# Minibinder substitutions against a DUF5666 domain-containing protein

The target is a DUF5666 domain-containing protein from Planctomycetota.

Target sequence: MKKCFVSGAFIAGIFTTGAILPAAASAKDKIVGTVSSLDESTGAITIIDNLVQVDASTATIKVKGVDNAILSDIQEGDIIKITGSADDSGVIEAIRIKDPVKLNKKYDGKITGKTEKVNTSKDTFLIMGQPVDAGNLPGVIMGGRTISFDTMRSGVSVDVYVTAKDSQLVAKKMIIRSESCNFCH

Starting minibinder sequence: SINWEAFSLAELERASDYYDDLIEMLGAELEAASEQDVEMIEDKIKAAQMIDDHLDDLIIEKQQ

In silico complex, binder last:
């Protein structure tokens, strides 16, 4: 870092405004799923049996084997990974899309992010703006142990594996992500 | 372990391609695996996916 060349006034201008982006920014939310529909003209994508809406209009696109990939290089049926965040309506504003990625055939999707609006009475939560039904979740994996979803709180970083059932995302497996849990093994 | 933050954008994109290929190969191995090997292969896939997730974050940060 000390011997890195710093380009010009642009970088200095950013730092002089007092807006400093943390070097160790939090892990960004991600969702993996099968493309259900894609509209190249608007950048609208749906994934996971049309349950998840994505705005890819400003996303960078990475397609294996394709230089300078664009949205039209992604096809329905591809399993893709989207990095981004949800807007207030639950539409995912994609920053980056990777095509293809691997997903265990037991699941229709995987969502990585922090739990929000956890309701342990109804067994529901939001993740990446997506409502998820946890009513059939057998438990939550934490560092090789299993705990009850009834102890879940908002703001917990998790991987949740889902299936699409009855027009709902249904949690089938949930794993708490933490650096301390990563060291437990 | 590897200091990914020291990698250039081009190197990070090549690393991302490597982990995509590794994950695909492990996925094929999983489909052919005996039941005694399934958990080990799934653990390798998860570890590679966590690295691939981190590479995406770094690529995004370097493009900003």
């Amino acid at each position: 870092m000390k011997k890195c060349f710093v380009s010009g006034a642009f970088i200095a201008g950013i730092f002089t405004t007092g807006a400093i982006l943390p070097a160790a920014a939090s892990a960004k939310d991600k969702i993996v799923g099968t493309v259900s529909s894609l509209d190249e003209s608007t950048g609208a994508i749906t994934i996971i049996d049309n349950l998840v809406q994505v705005d890819a209009s400003t996303a960078t696109i990475k397609v294996k084997g394709v230089d300078n990939a664009i949205l039209s290089d992604i096809q329905e049926g591809d399993i893709i990974k989207i990095t981004g965040s949800a807007d207030d309506s639950g539409v995912i504003e994609a920053i980056r899309i990777k095509d293809p990625v691997k997903l265990n055939k037991k699941y229709d999707g995987k969502i990585t992010g922090k739990t929000e609006k956890v309701n342990t009475s109804k067994d529901t939560f939001l993740i990446m703006g997506q409502p998820v039904d946890a009513g059939n979740l057998p438990g939550v994996i934490m560092g090789g142990r299993t705990i009850s979803f009834d102890t879940m709180r908002s703001g917990v970083s998790v991987d949740v594996y889902v299936t699409a059932k009855d027009s709902q995302l249904v949690a089938k497996k949930m794993i708490i992500r933490s650096e301390s849990c990563n060291f437990c093994h | 372990s590897i200091n990914w933050e020291a990698f250039s954008l081009a190197e990070l994109e090549r690393a991302s391609d490597y982990y995509d290929d590794l994950i695909e190969m492990l996925g094929a191995e999983l489909e052919a695996a005996s039941e005694q090997d399934v958990e080990m292969i799934e653990d390798k896939i998860k570890a590679a996916q966590m690295i691939d997730d981190h590479l995406d974050d770094l690529i995004i940060e370097k493009q900003q």

All structures here are predicted, and each outcome comes from comparing computed interface scores rather than from measurement.

## K46L and D53M

The variant with K46L and D53M, both in binder helix 2, is predicted to bind far more weakly than the incumbent, the best design so far, which here is the starting one. D53 lies against target K30, makes a backbone hydrogen bond with it and forms a salt bridge with K81. Methionine cannot pair with that charge. The binder takes a different pose, with M53 against target R177 and L46 against S178, whereas K46 only grazes I175. The lost aspartate is the likelier cause, though the pair does not isolate it.

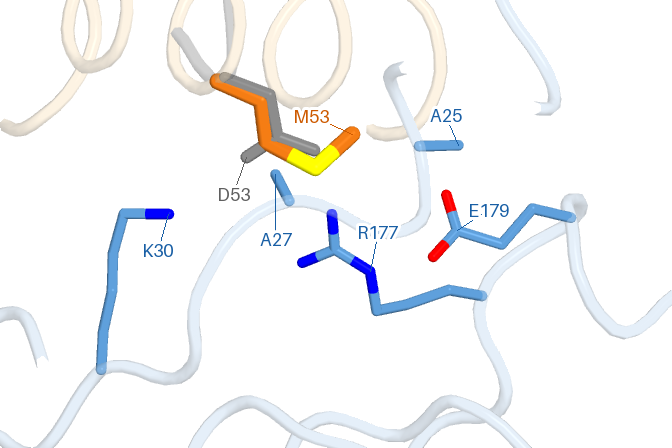
D53M near target K30 and R177, with the earlier binder laid onto the new pose; in the close-ups the old side chain is gray, the new one orange and target residues blue. The close-ups each come from a single predicted structure, whose polar contacts are dashed; the discussion ignores those that don't recur across predictions.

## E5L and D17E

E5L, in a loop near the binder's N-terminus, and D17E, in helix 1, leave predicted affinity about level. L5 meets target A24, where E5 has no lasting partner, while the longer E17 gives up the salt bridge from D17 to target K62. The pose shifts, bringing binder E13 against K62 and binder L58 against target A25. Gains and losses may cancel, and neither substitution is kept.

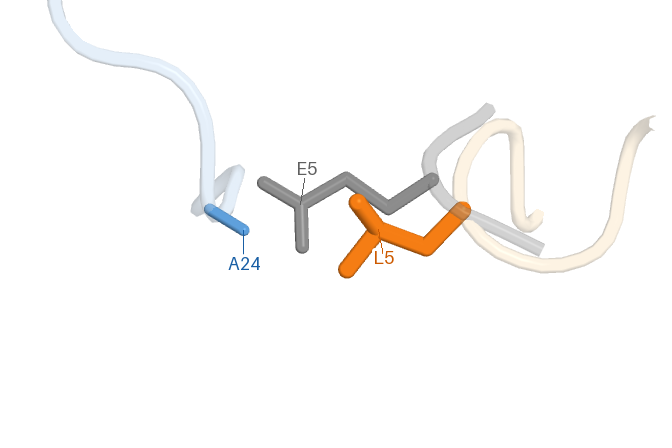
E5L beside target A24, with the earlier binder laid onto the new pose.

## E31A and D52N

Combining E31A in helix 1 with D52N in helix 2 is computed to be strongly unfavorable, so the incumbent stays. A31 loses the salt bridge from E31 to target K105. D52 pairs with target K81 and K98, but neutral N52 only brushes K81. The pose shifts, and binder E24 comes to rest on target K102. Removing negative charge from both helices may be costly against these lysines, but the share of each substitution is unknown.

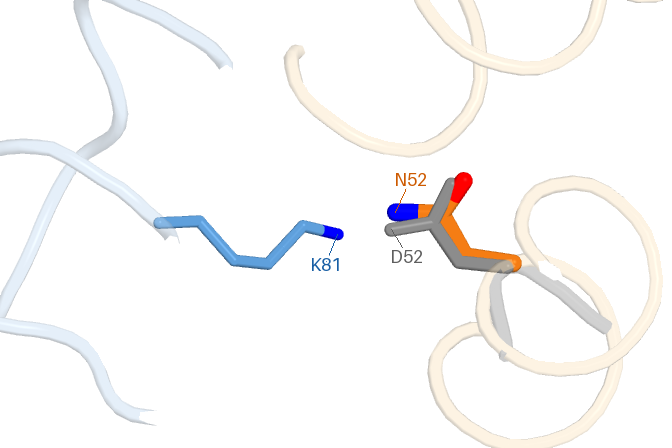
D52N near target K81, with the earlier binder laid onto the new pose.

## M50R and D53P

With M50R and D53P in helix 2, predicted affinity falls sharply, and the variant is dropped. The pose changes, and P53 keeps only glancing contact with target A27, K28 and R177 in place of the aspartate's bonds to K30 and K81. Proline also lacks the backbone NH that a helix relies on. Binder position 50 stays marginal, skimming target R177 as methionine and S178 as arginine, and its new positive charge may be unwelcome on this basic surface.

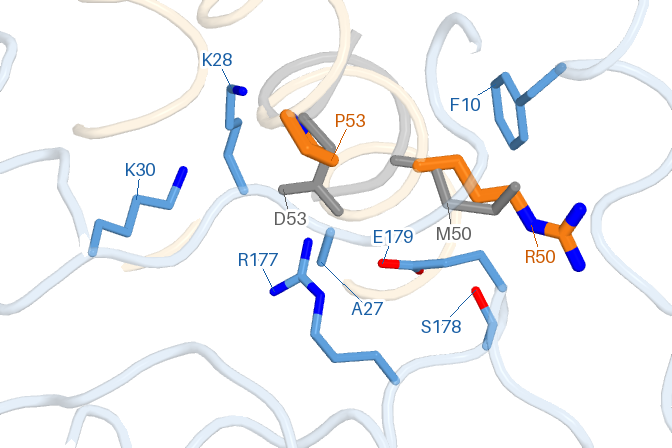
D53P and M50R near target A27, K28, R177 and S178, with the earlier binder laid onto the new pose.

## D21A

D21A, in helix 1, makes no appreciable difference to the score. Alanine loses the salt bridge from D21 to K64, in a target loop, and finds no other partner. That bridge appears dispensable, perhaps because an exposed ion pair gains little over the same charges in water. The incumbent is retained.

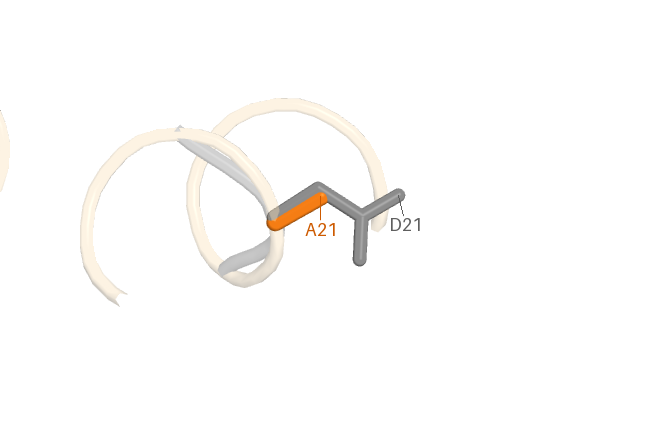
D21A with the earlier binder laid onto the new pose, and no target residue close enough to be drawn.

## M50Q and D56Y

The helix 2 pair M50Q and D56Y is far inferior by the score and is discarded. The variant cannot be placed reliably on the target, so its contacts are unknown. In the incumbent, M50 hardly reaches target R177, whereas D56 lies against target K30 and R96 and forms salt bridges with K81 and R96. A bulky, neutral tyrosine plausibly suits this cluster of positive charges poorly, although M50Q may contribute.

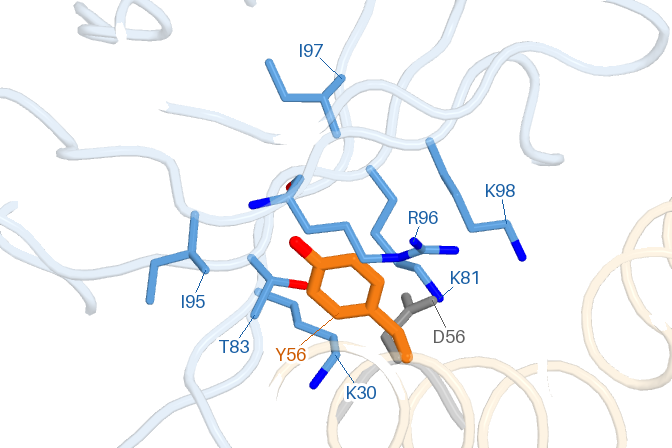
D56Y among target K30, K81, R96 and K98, with the variant laid onto the earlier design's pose.

## E13F and D21F

Putting E13F and D21F into helix 1 gives a variant predicted to bind much more weakly, and the incumbent stands. The salt bridges from E13 to target R96 and from D21 to target K64 disappear. In a different pose, F13 lies on target I175 and R177, and F21 on P22. Since D21A is tolerated, losing the K64 bridge is an unlikely explanation. The loss of E13, or aromatic rings that favor another placement, could be responsible.

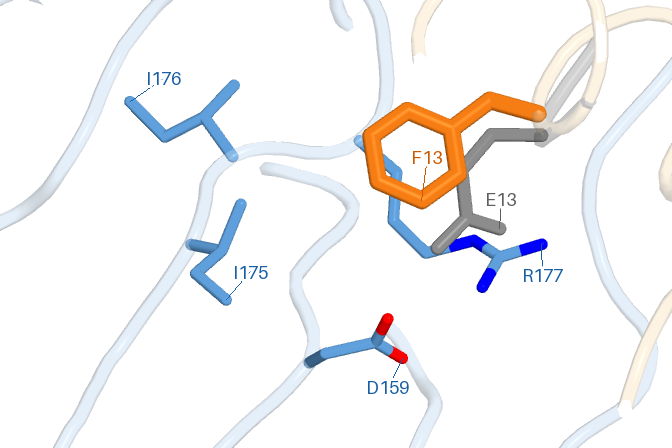
E13F near target I175 and R177, with the earlier binder laid onto the new pose.

## E24M

E24M, in helix 1, is predicted to bind more tightly and becomes the incumbent. The glutamate's salt bridge with target K64 gives way to methionine packing along the target loop at P100, V101 and K102. A flexible nonpolar side chain suits proline, valine and the hydrocarbon stem of lysine, and burying that surface probably outweighs the lost ion pair. Binder D53 also gains a salt bridge with target R177.

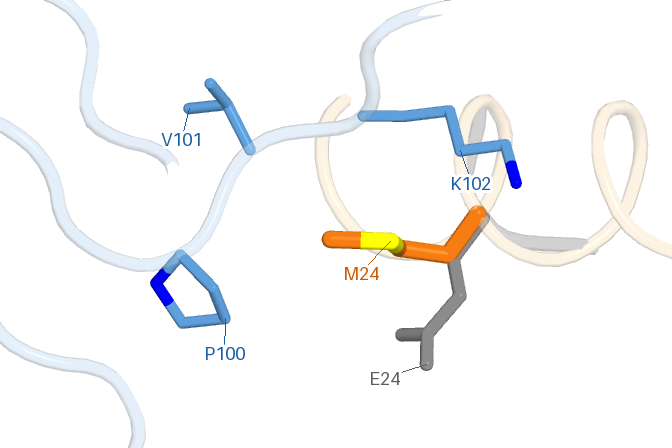
E24M against target P100, V101 and K102, with the earlier binder laid onto the new pose.

## S1L and D57Q

Predicted affinity falls steeply when S1L, at the N-terminus, accompanies D57Q, in helix 2. Neither residue at binder position 1 holds a contact with the target. D57, however, rests on target A27 and K28, hydrogen-bonds to the K28 backbone and forms a salt bridge with K30. Q57 merely grazes A27 in a changed pose. This points to the lost aspartate as the main cause, without proving it, and the E24M design remains the incumbent.

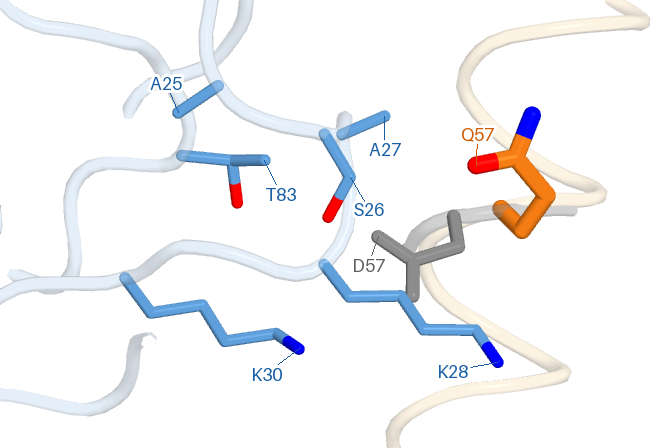
D57Q near target A27, K28 and K30.

## E61L

E61L, near the end of helix 2, is computed to be about neutral. E61 has no consistent partner, and leucine adds packing against target A25. An alanine at the rim of the site offers little surface to bury, which may be why the contact brings no clear benefit. The substitution is not carried forward.

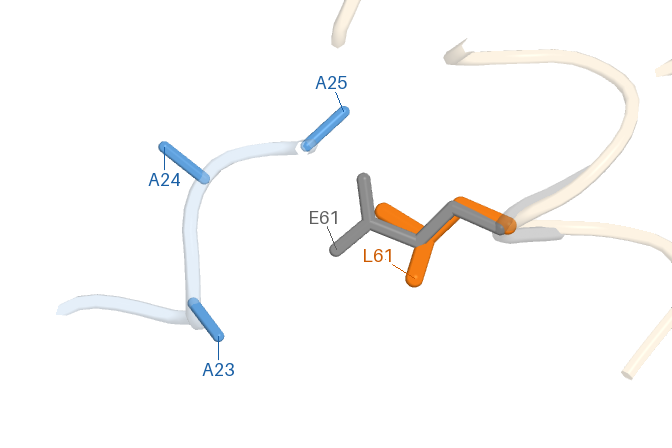
E61L beside target A23, A24 and A25.

## D21L and A48K

A variant carrying D21L in helix 1 and A48K in helix 2 is roughly tied with the incumbent by the score and does not replace it. L21 gives up the salt bridge to target K64, and binder position 48 stays clear of the target as either residue. The pose shifts, and binder E61 picks up a salt bridge with target K28. As with D21A, the charge at position 21 seems to matter little.

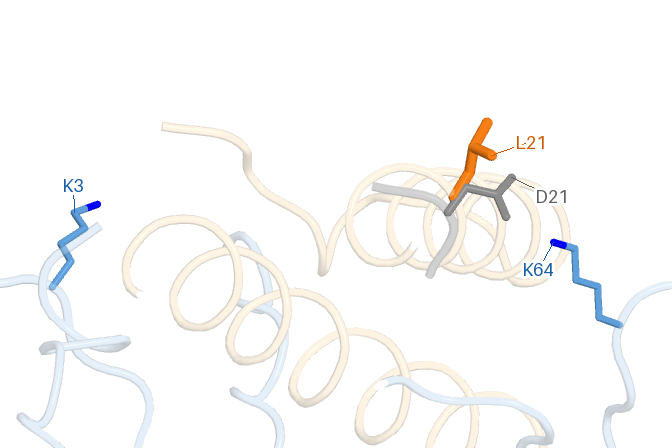
D21L near target K3 and K64.

## Y19L and D53Q

Y19L in helix 1, together with D53Q in helix 2, is computed to be highly unfavorable and is set aside. No dependable pose emerges. In the incumbent, Y19 packs against target F10, and D53 engages target K30 while pairing with K81 and R177. Glutamine can hydrogen-bond but has no charge to offer these residues. That fits the earlier replacements of D53, though losing the aromatic ring at position 19 may also count.

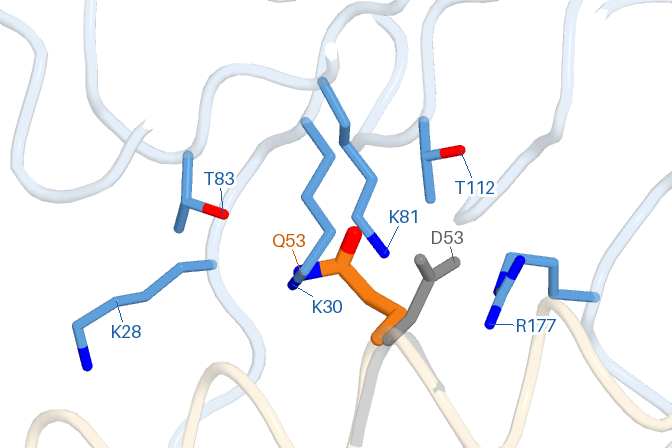
D53Q among target K30, K81 and R177, with the variant laid onto the earlier design's pose.

## L30F and E42D

The variant with L30F in helix 1 and E42D in helix 2 is predicted to bind more weakly, leaving the incumbent in place. L30 and E42 each make only slight contact with target N104. In the variant's different pose, F30 lies against target I141 and D42 against G143. The contacts show a move away from N104 but do not explain which substitution drives it.

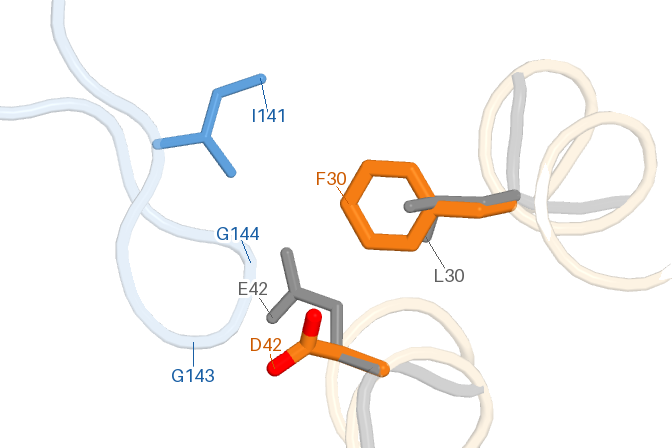
E42D and L30F near target I141, G143 and G144, with the earlier binder laid onto the new pose.

## Q49E and D52S

With Q49E and D52S in helix 2, predicted affinity rises, and both join E24M in the new incumbent. The hydrogen bond from Q49 to target K110 becomes a salt bridge, and E49 also hydrogen-bonds to target Y161. S52 only skims target K81 and K98, the salt-bridge partners of D52. As the pose shifts, binder D17 loses its bridge to target K62, and binder D53 its backbone hydrogen bond with target K30.

The pair in effect moves a negative charge about a turn along the helix, which may place it better and ease crowding near binder D53 and D56. Neither substitution can be credited alone. Position 52 evidently need not be acidic in this setting, so charge loss there is not a sufficient account of the E31A and D52N result.

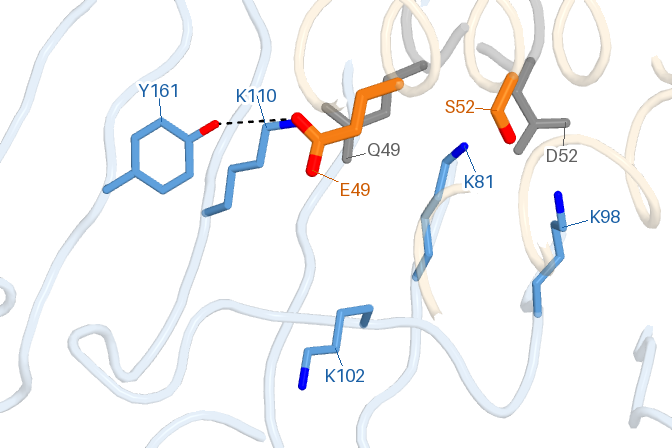
Q49E and D52S with target K81, K98, K110 and Y161.

## E42M and I51F

E42M and I51F, both in helix 2, yield a variant that is inferior by the score and is not kept. Binder position 42 just reaches target K173 as either residue. I51 lightly touches target I14 and F15, while the larger F51 packs against F183. The pose shifts, adding hydrogen bonds from binder E5 to the target A24 backbone and from binder S52 to target K81, plus packing of binder L58 on target A25. These added contacts do not account for the decline.

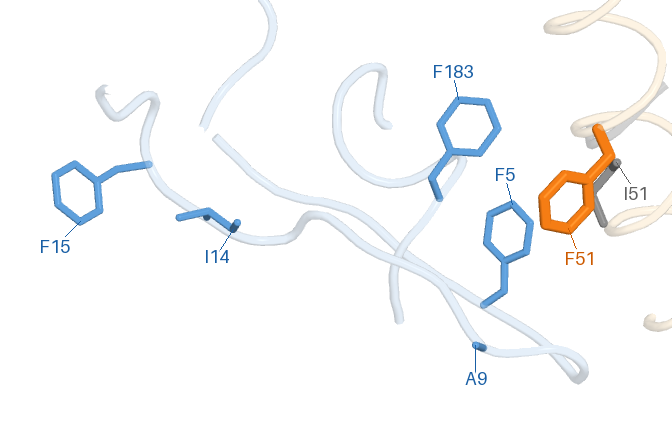
I51F among target I14, F15 and F183.

## D53A

On its own, D53A in helix 2 is predicted to bind far more weakly, so the incumbent keeps its aspartate. The variant has no well-defined pose. D53 lies on target K30 and bridges to K81 and R177, and alanine can supply none of that charge pairing. Although target D159 places a like charge nearby, the surrounding positive residues appear to dominate. This variant isolates position 53 and suggests that losing D53 could alone explain the earlier declines with methionine, proline and glutamine.

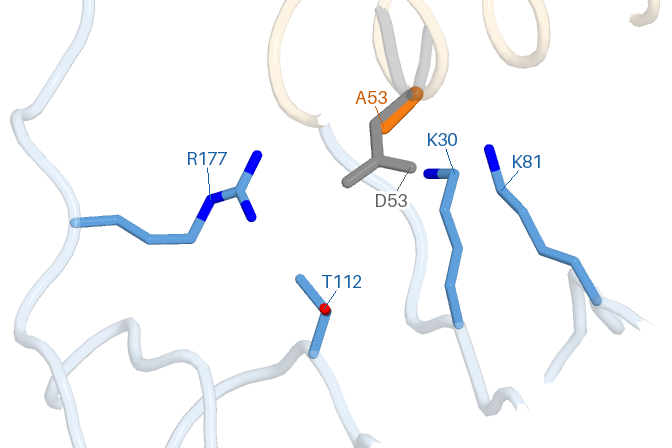
D53A among target K30, K81 and R177, with the variant laid onto the earlier design's pose.

## G27F and D43E

G27F in helix 1, paired with D43E in helix 2, is computed to be favorable, and the variant becomes the incumbent. G27 scarcely meets target K102, whereas F27 packs along K102, L103 and N104, extending the nonpolar contact that binder M24 makes with the same loop. Binder position 43 has no stable target contact before or after. Elsewhere, binder S52 gains a hydrogen bond to target K81, and binder E31 loses a salt bridge with target K102. The phenylalanine is the more plausible source of the gain, although it is not tested alone.

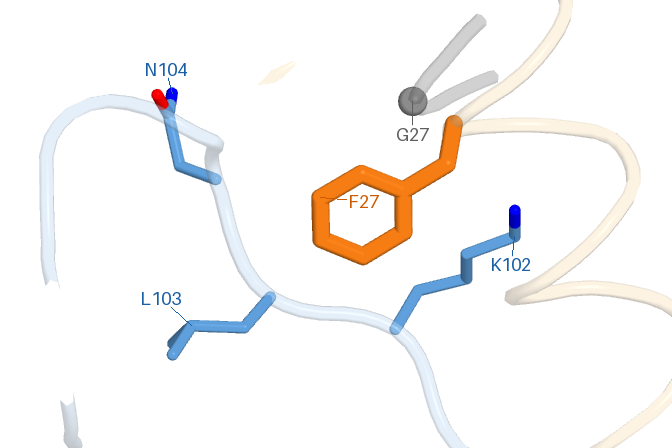
G27F against target K102, L103 and N104.

## The final design

The best design overall carries E24M, G27F, D43E, Q49E and D52S. It is predicted to bind far more tightly than the starting design, with a confidently modelled interface.

Final sequence: SINWEAFSLAELERASDYYDDLIMMLFAELEAASEQDVEMIEEKIKAAEMISDHLDDLIIEKQQ

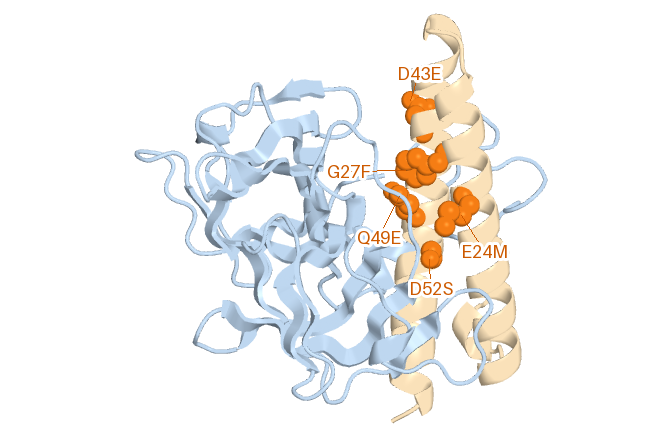
The whole final complex, with the target in pale blue, the binder in pale orange and side chains that differ from the start as orange spheres.

## What this target wants from a binder

The predictions favor an acidic face on binder helix 2, set against the target's basic strand residues. D53 pairs with target K81 and R177, D56 with K81, R96 and K98, and D57 with K30. The case for aspartate is firmest at position 53, since D56 and D57 are changed only in pairs. Glutamate at binder position 49 reaches target K110, and serine at 52 is favored alongside it. Binder I59 and I60 add nonpolar packing on target R96, with I60 also covering K28, T83 and I95, though neither is varied.

On helix 1, the predictions favor sizeable nonpolar side chains facing the target loop from P100 to N104: methionine at 24 and, probably, phenylalanine at 27. Acidic residues flank them, with binder E13 pairing with target K62 and R96, D20 with K98, and E31 with K105. Position 21 tolerates alanine or leucine.

The main thing to avoid is replacing the aspartates at 53, 56 and 57 with neutral residues, since every such variant has much lower predicted affinity. Added hydrophobic bulk is not favored everywhere either. Leucine at 5 or 61 brings no clear gain, and variants with phenylalanine at 13 and 21, at 30 or at 51 move the binder and are predicted to bind more weakly.